Side-chain swaps in a minibinder against a ChrR-like cupin

The target is a bacterial ChrR-like cupin domain-containing protein: MTHEPNHPNGTDHLPWAEVSPGFSLKLLRGEADGDTRALLLRLEPGTLVPRHRHEGEVHALNLAGHRKLLDTGEVVGPGGYVYEPAGNEDSWMAVGDEPVVVFVTVRGAMETLGADGGVAERSTTAGIAEYYRGVLARHGAGR

The starting minibinder: GYKAALKALKASYKAGREKLFKELLARLERIENDPKIKSKKEKRRVKEEAQEEHLKVQRALHDKFKAVKDALDEANEAANQ

Computed backbone of the complex, before any changes:
């Protein structure tokens, strides 16, 4: 799989790809073989990331806005770093008046959990890469 | 005009989203402190149910915003013919 290019002058040339209302991402790098990815996430104020579990570890660096980790009540602002070990479950929410922007590295699938404890949705590097490829094609075509 | 209508629409959407997330946070706190819910497992289940319900309402709000915005954009494009 071809290595994604660097973006030394920023990522404004990359489209924000909406995943759900108020929740968008940019795929900066995806390695499907290891199921690893580096993303920018953008969440409008009040956007909920519902309870989910990460198969692998997550490193997250908050770049803008504030997000509340609902299990602990912690509010993470710009410059804040969060580590999630493999198997971690949490939910979090964009709070305050400004959009949250977070840089994340993710290993393994992310599974959104339903109230019954079952897996409602499963997200992988390969799936995100396929989705983002479609977004890039539409962005370039001037849809 | 178009700019004023769009500004009002965006303000209404922002206010609606703020109301929804404040209501969710309050509901989650009530569930956490509810003495009738005895087990940690049951509190988790009820909180997750509240999150699911919130996502449905948030999507409905977003869809209404999108529909009105699309209509405003179409009207503005037609007016500039």
């Amino acid at each position: 799989m071809t290595h994604e290019p660097n973006h030394p002058n920023g990522t404004d040339h990359l489209p924000w790809a909406e995943v759900s209302p108020g929740f968008s991402l940019k795929l900066l790098r995806g390695e499907a073989d290891g199921d690893t990815r580096a993303l920018l996430l953008r969440l409008e104020p009040g956007t909920l990331v519902p309870r989910h579990r990460h198969e692998g570890e997550v490193h997250a660096l908050n770049l803008a806005g504030h997000r509340k980790l609902l299990d602990t009540g912690e509010v993470v602002g710009p410059g804040g770093y969060v580590y999630e070990p493999a198997g971690n479950e949490d939910s979090w929410m964009a709070v305050g008046d400004e959009p949250v922007v977070v840089f994340v590295t993710v290993r393994g699938a992310m599974e959104t959990l339903g109230a019954d404890g079952g897996v409602a949705e499963r997200s992988t590097t390969a799936g995100i890469a396929e989705y983002y490829r479609g977004v890039l094609a539409r962005h370039g075509a001037g849809r | 005009g178009y700019k004023a209508a769009l500004k009002a629409l965006k303000a209404s959407y922002k206010a609606g989203r703020e109301k929804l997330f404040k209501e969710l946070l309050a509901r989650l706190e009530r569930i956490e402190n509810d003495p009738k819910i005895k087990s940690k497992k049951e509190k988790r289940r009820v909180k997750e149910e509240a999150q699911e319900e919130h996502l449905k309402v948030q999507r409905a709000l977003h869809d209404k915003f999108k529909a009105v915005k699309d209509a405003l954009d179409e009207a503005n494009e037609a007016a500039n013919q």

All structures and outcomes here are computed predictions, unconfirmed by experiment.

Trial 1. Q: What consequence does L55F have for predicted binding? A: It becomes far weaker. On the binder's second helix, L55 rests against target L48 and P50, whereas the variant cannot be placed reliably. A rigid ring may fit this nonpolar patch less well than leucine. The starting design remains the template, the best design so far, on which each trial builds.

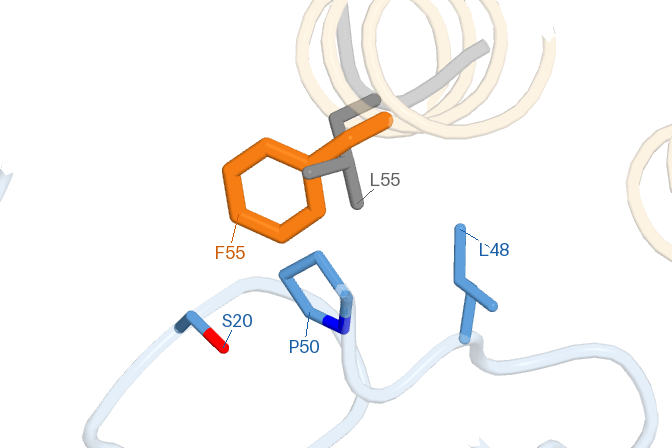
L55F beside target S20, L48 and P50, with the old side chain gray, the new one orange and target residues blue. Here and below, any dashes link polar atoms that lie close in one sampled model; only those that persist from model to model count as bonds in the text.

Trial 2. Q: Do E52H, L55F and Q58F weaken the modelled interaction? A: Yes, they do. Binder E52 lies against target G114 and hydrogen-bonds to the A115 backbone, while binder Q58 only grazes the surface. The variant's position is uncertain, so contacts cannot apportion the loss, though L55F is already unfavorable alone.

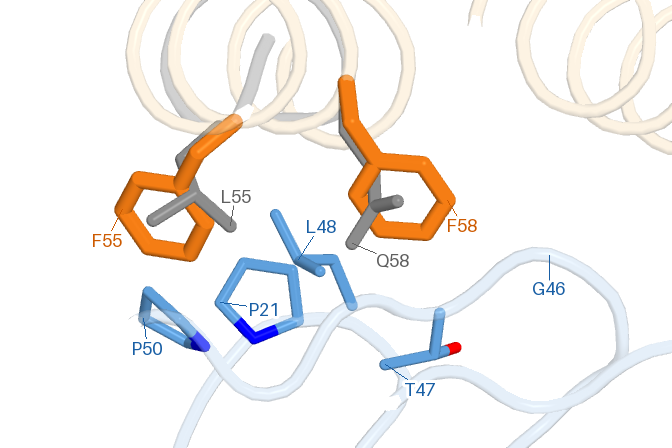
Q58F and L55F near target P21, G46, T47, L48 and P50.

Trial 3. Q: How would predicted binding shift if the binder took on R44S? A: It would probably not shift. On the second helix, R44 forms a salt bridge with target E89 but sits near the positive target R51. Serine gives up both attraction and repulsion, which may cancel. The template keeps R44.

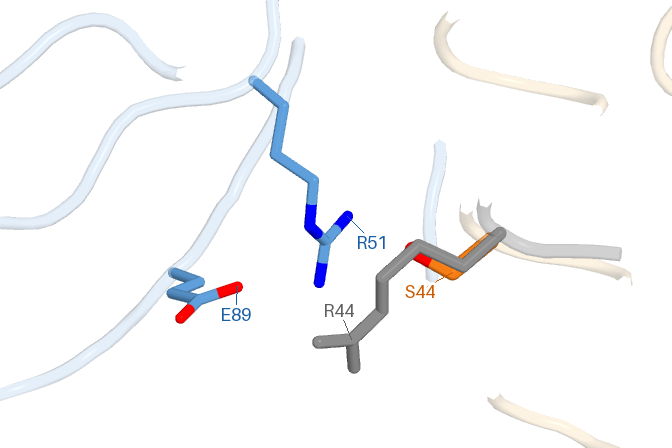
R44S with target R51 and E89.

Trial 4. Q: Is the R17S variant predicted to be a stronger binder than the template, or a weaker one? A: A much weaker one. From the first helix, R17 hydrogen-bonds to target T47 and the backbone of P45. With serine, no dependable arrangement emerges, perhaps because it is too short to supply those bonds.

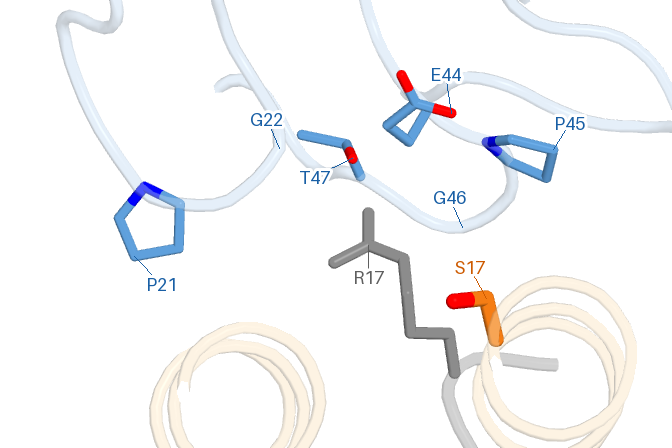
R17S near target E44, P45, G46 and T47.

Trial 5. Q: Does E18I make this a better binder in the prediction? A: Yes, it does. On the first helix, E18 has no lasting partner, but isoleucine settles against target D97. Binder K14 also engages target D97 and E98, although binder R44 loses its salt bridge and Q51 its hydrogen bonds. Removing a negative charge beside an acidic loop plausibly helps. E18I joins the template.

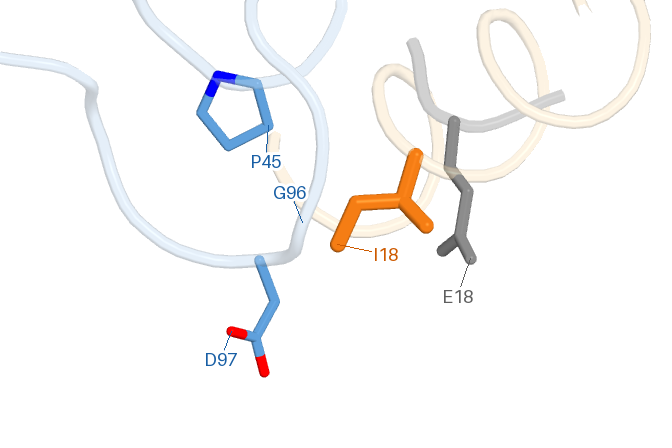
E18I beside target P45, G96 and D97.

Trial 6. Q: What do R17V, I18Q and L25Y do to computed binding? A: It becomes far weaker, with no well-defined complex. The swaps alter binder I18 against target D97 and binder L25 against target M93, and remove the arginine that bonds to target P45 and T47. Given R17S, that removal may suffice, but it is not isolated here.

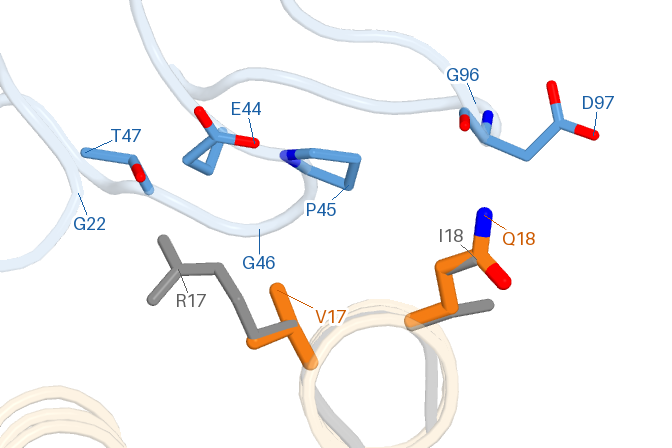
R17V and I18Q, overlaid on the template's pose, near target P45, T47 and D97.

Trial 7. Q: Do I18L, R44G and Q58R weaken the predicted interaction? A: Yes, severely. In the template, Q58 now hydrogen-bonds to the backbone of target G46. Arginine might crowd that spot, and glycine might loosen the second helix, but without a trustworthy placement the cause stays open.

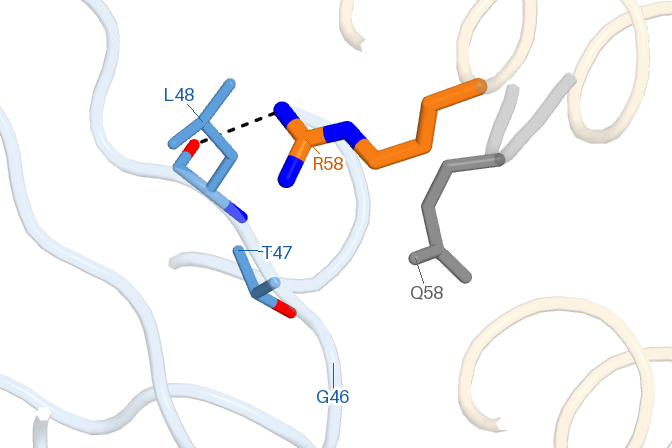
Q58R beside target G46, T47 and L48.

Trial 8. Q: How would modelled binding shift with L25A, Q58D and R59I? A: It would likely weaken sharply. Binder L25, Q58 and R59 meet target M93, G46 and P21 respectively, and none of their replacements holds a contact. Binder K14 also lets go of the acidic loop. These scattered losses seem to outweigh a restored bond from binder Q51 to target S91.

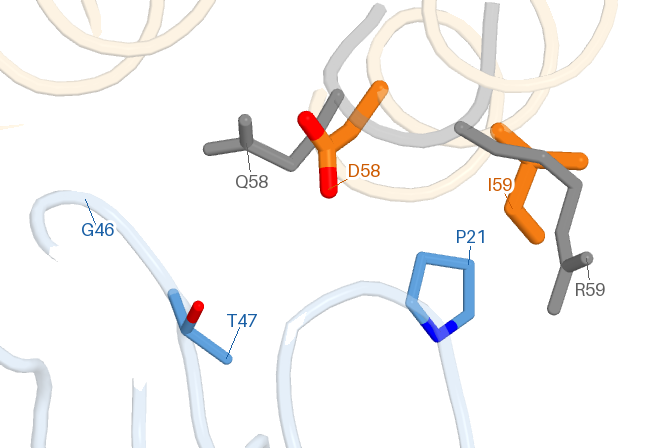
Q58D and R59I near target P21, G46 and T47.

Trial 9. Q: Which better describes the F21A variant, stronger or weaker in predicted binding? A: Stronger. On the first helix, F21 covers target P45, G46, M93, V95 and G96, while alanine touches only G46 and M93. Yet binder I18 now reaches target P45, and binder Q51 bonds to target S91 and the R51 backbone, though some polar contacts elsewhere disappear. The small side chain may let the helices seat better. The template takes on F21A.

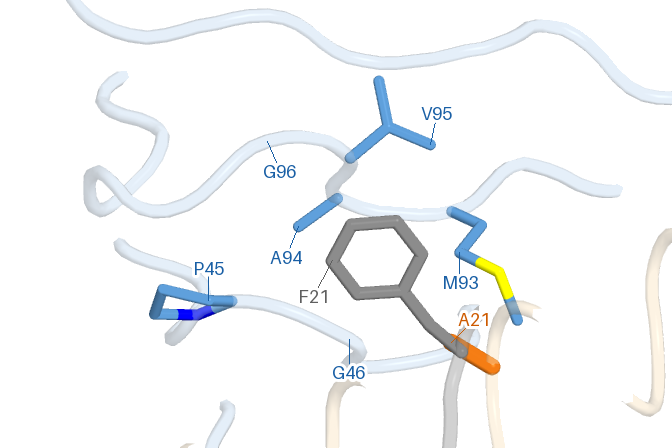
F21A with target P45, G46, M93, V95 and G96.

Trial 10. Q: Is K14T expected to make a better binder? A: No, it is about the same. Threonine keeps this first-helix position against target P45 but loses lysine's contact and backbone hydrogen bond with target D97, which therefore appear dispensable. The template retains K14.

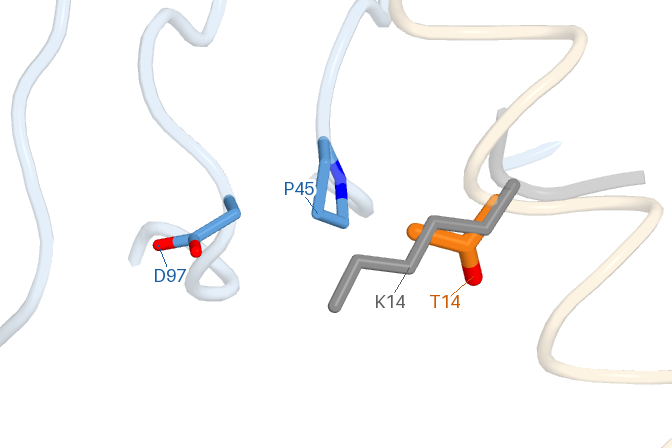
K14T beside target P45 and D97.

Trial 11. Q: What consequence does A21M have for modelled binding? A: It becomes weaker. Methionine adds target V95 to alanine's contacts, but binder I18 leaves target P45, binder E52 leaves target G114, and binder Q51 loses its bond to target R51. Bulk here again seems to compromise the fit elsewhere.

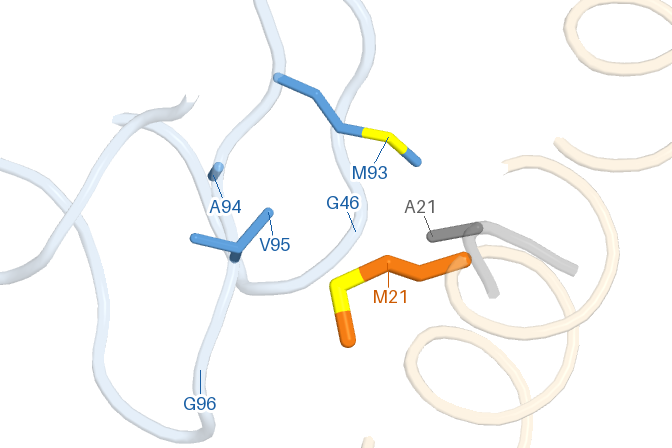
A21M near target G46, M93 and V95.

Trial 12. Q: Does R59Q weaken the computed interaction? A: No, it is essentially unaffected. On the second helix, R59 leans on target P21, which glutamine merely brushes. That contact apparently contributes little, and the template stays as it is.

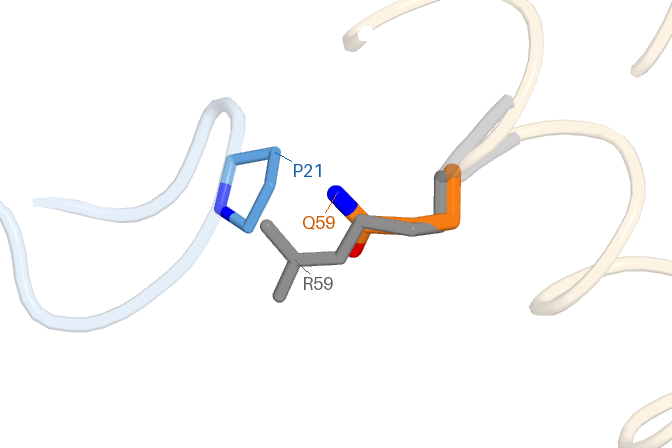
R59Q beside target P21.

Trial 13. Q: How would predicted binding shift with A21W, E48D and R59Q? A: It would likely weaken greatly. Tryptophan extends beyond alanine's contacts to target V95 and G96, binder D48 preserves glutamate's salt bridge with target R51, and binder Q59 skims target P21. The contacts alone do not explain the drop. Bulk at binder position 21 is a reasonable suspect, though E48D may contribute.

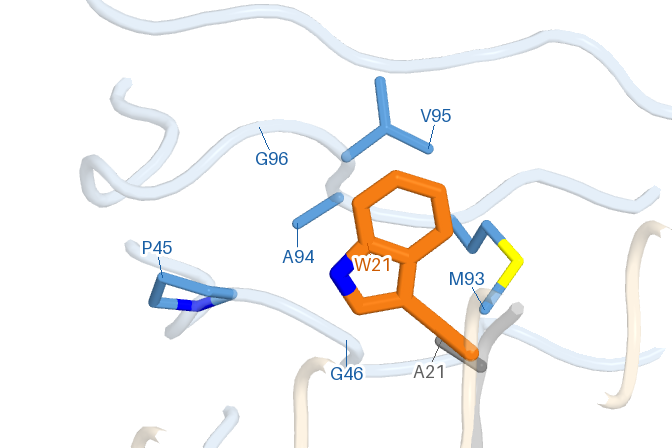
A21W with target G46, M93, V95 and G96.

Trial 14. Q: Is the R45Y variant expected to bind more strongly than the template, or more weakly? A: Neither; it is predicted to bind equivalently. On the second helix, R45 hardly reaches target A115. Tyrosine makes fuller contact there without evident benefit, and the swap is not kept.

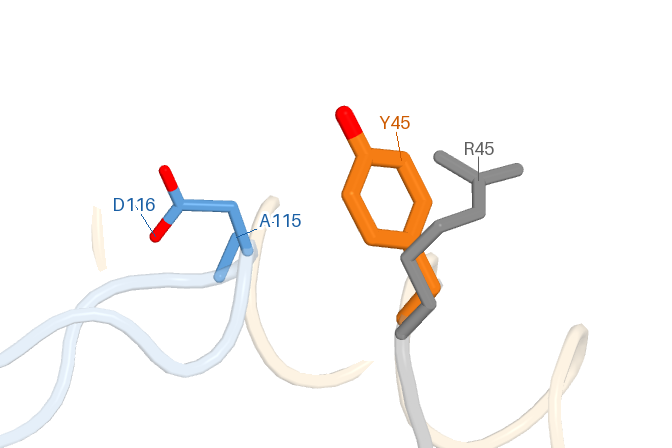
R45Y near target A115 and D116.

Trial 15. Q: Do R44N, E48Q and Q58F make a better binder, as modelled? A: Yes, they do. Binder N44 withdraws from target R51 and E89. Binder Q48 trades the salt bridge with target R51 for a hydrogen bond to the target's L113 backbone and contact with G114. Binder F58 lies across target P21, G46 and T47, where glutamine only grazed P21. Meanwhile, binder I18 parts from target D97. Less repulsion, the new bond and burial of the ring could each help, but none can be credited alone. All three swaps enter the template.

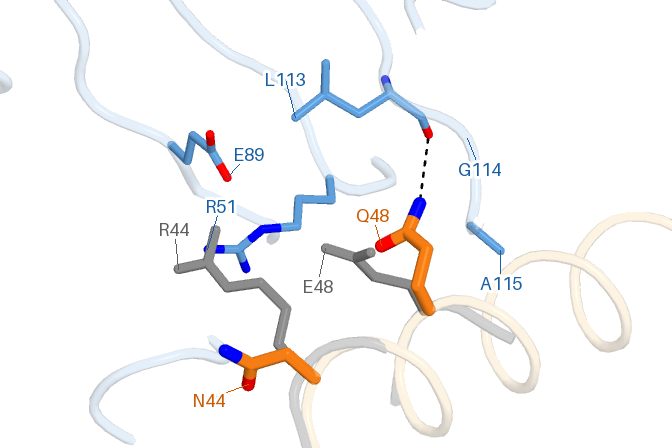
E48Q and R44N with target R51, E89, L113, G114 and A115.

Trial 16. Q: What consequence does E49K have for predicted binding? A: Essentially none. Either side chain at this second-helix position only skirts target A115, so its charge probably matters little. The template keeps E49.

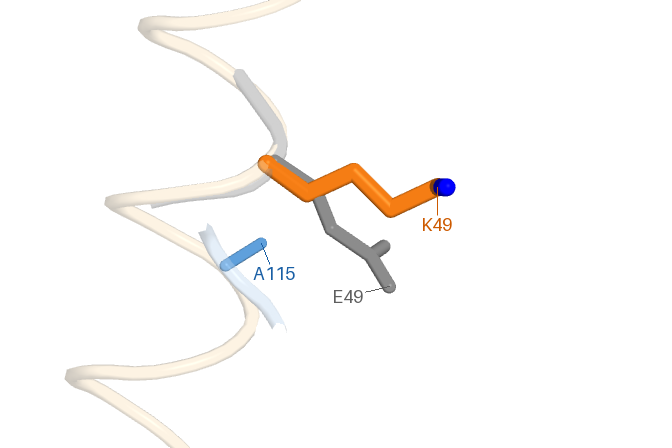
E49K beside target A115.

Trial 17. Q: Do R45I, L55W and H62M weaken the modelled interaction? A: Yes, greatly. Binder I45 makes no lasting contact, binder W55 still meets target L48 and P50, and binder M62 still meets target P21. On the first helix, K14 loses target P45 and D97, while binder Y13 gains target P21. An oversized residue at position 55 may shift the binder, consistent with L55F, but the other swaps could share the blame.

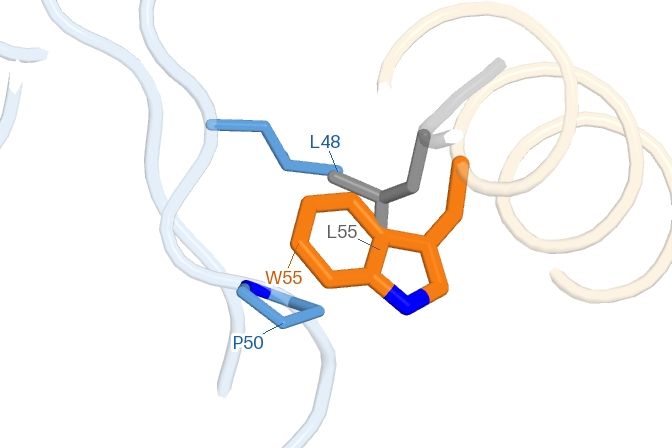
L55W with target L48 and P50.

The best design overall comes from trial 15, carries E18I, F21A, R44N, E48Q and Q58F, and is predicted to bind far better than the start: GYKAALKALKASYKAGRIKLAKELLARLERIENDPKIKSKKEKNRVKQEAQEEHLKVFRALHDKFKAVKDALDEANEAANQ

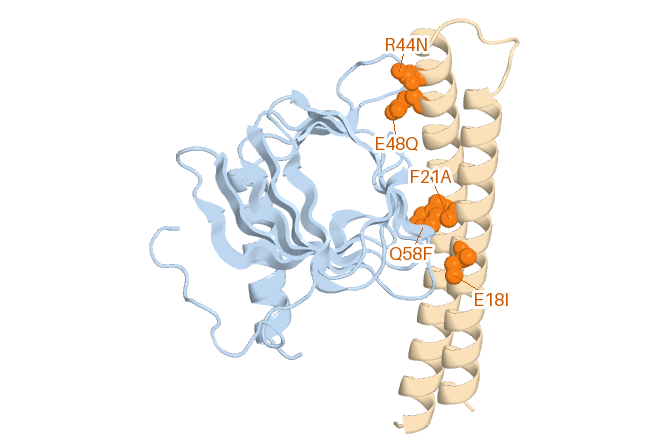
The final complex, with the target pale blue, the binder pale orange and side chains that differ from the start as orange spheres.

On the binder's first helix, the predictions favor arginine at 17 to reach the target's P45 backbone, nonpolar isoleucine over glutamate at 18, and a small alanine at 21 against target G46 and M93. Binder L25 also covers target M93, though it is never changed alone.

On the second helix, they favor leucine at 55 against target L48 and P50 and, as a set, neutral amides at 44 and 48 with phenylalanine at 58. Binder Q51 and E52 supply hydrogen bonds whose individual worth is untested. Binder positions 14, 45, 49 and 59 tolerate the single swaps tried.

The predictions argue against shortening binder R17, putting aromatic rings at 55, or adding bulk at 21, where touching more of the target accompanies weaker computed binding.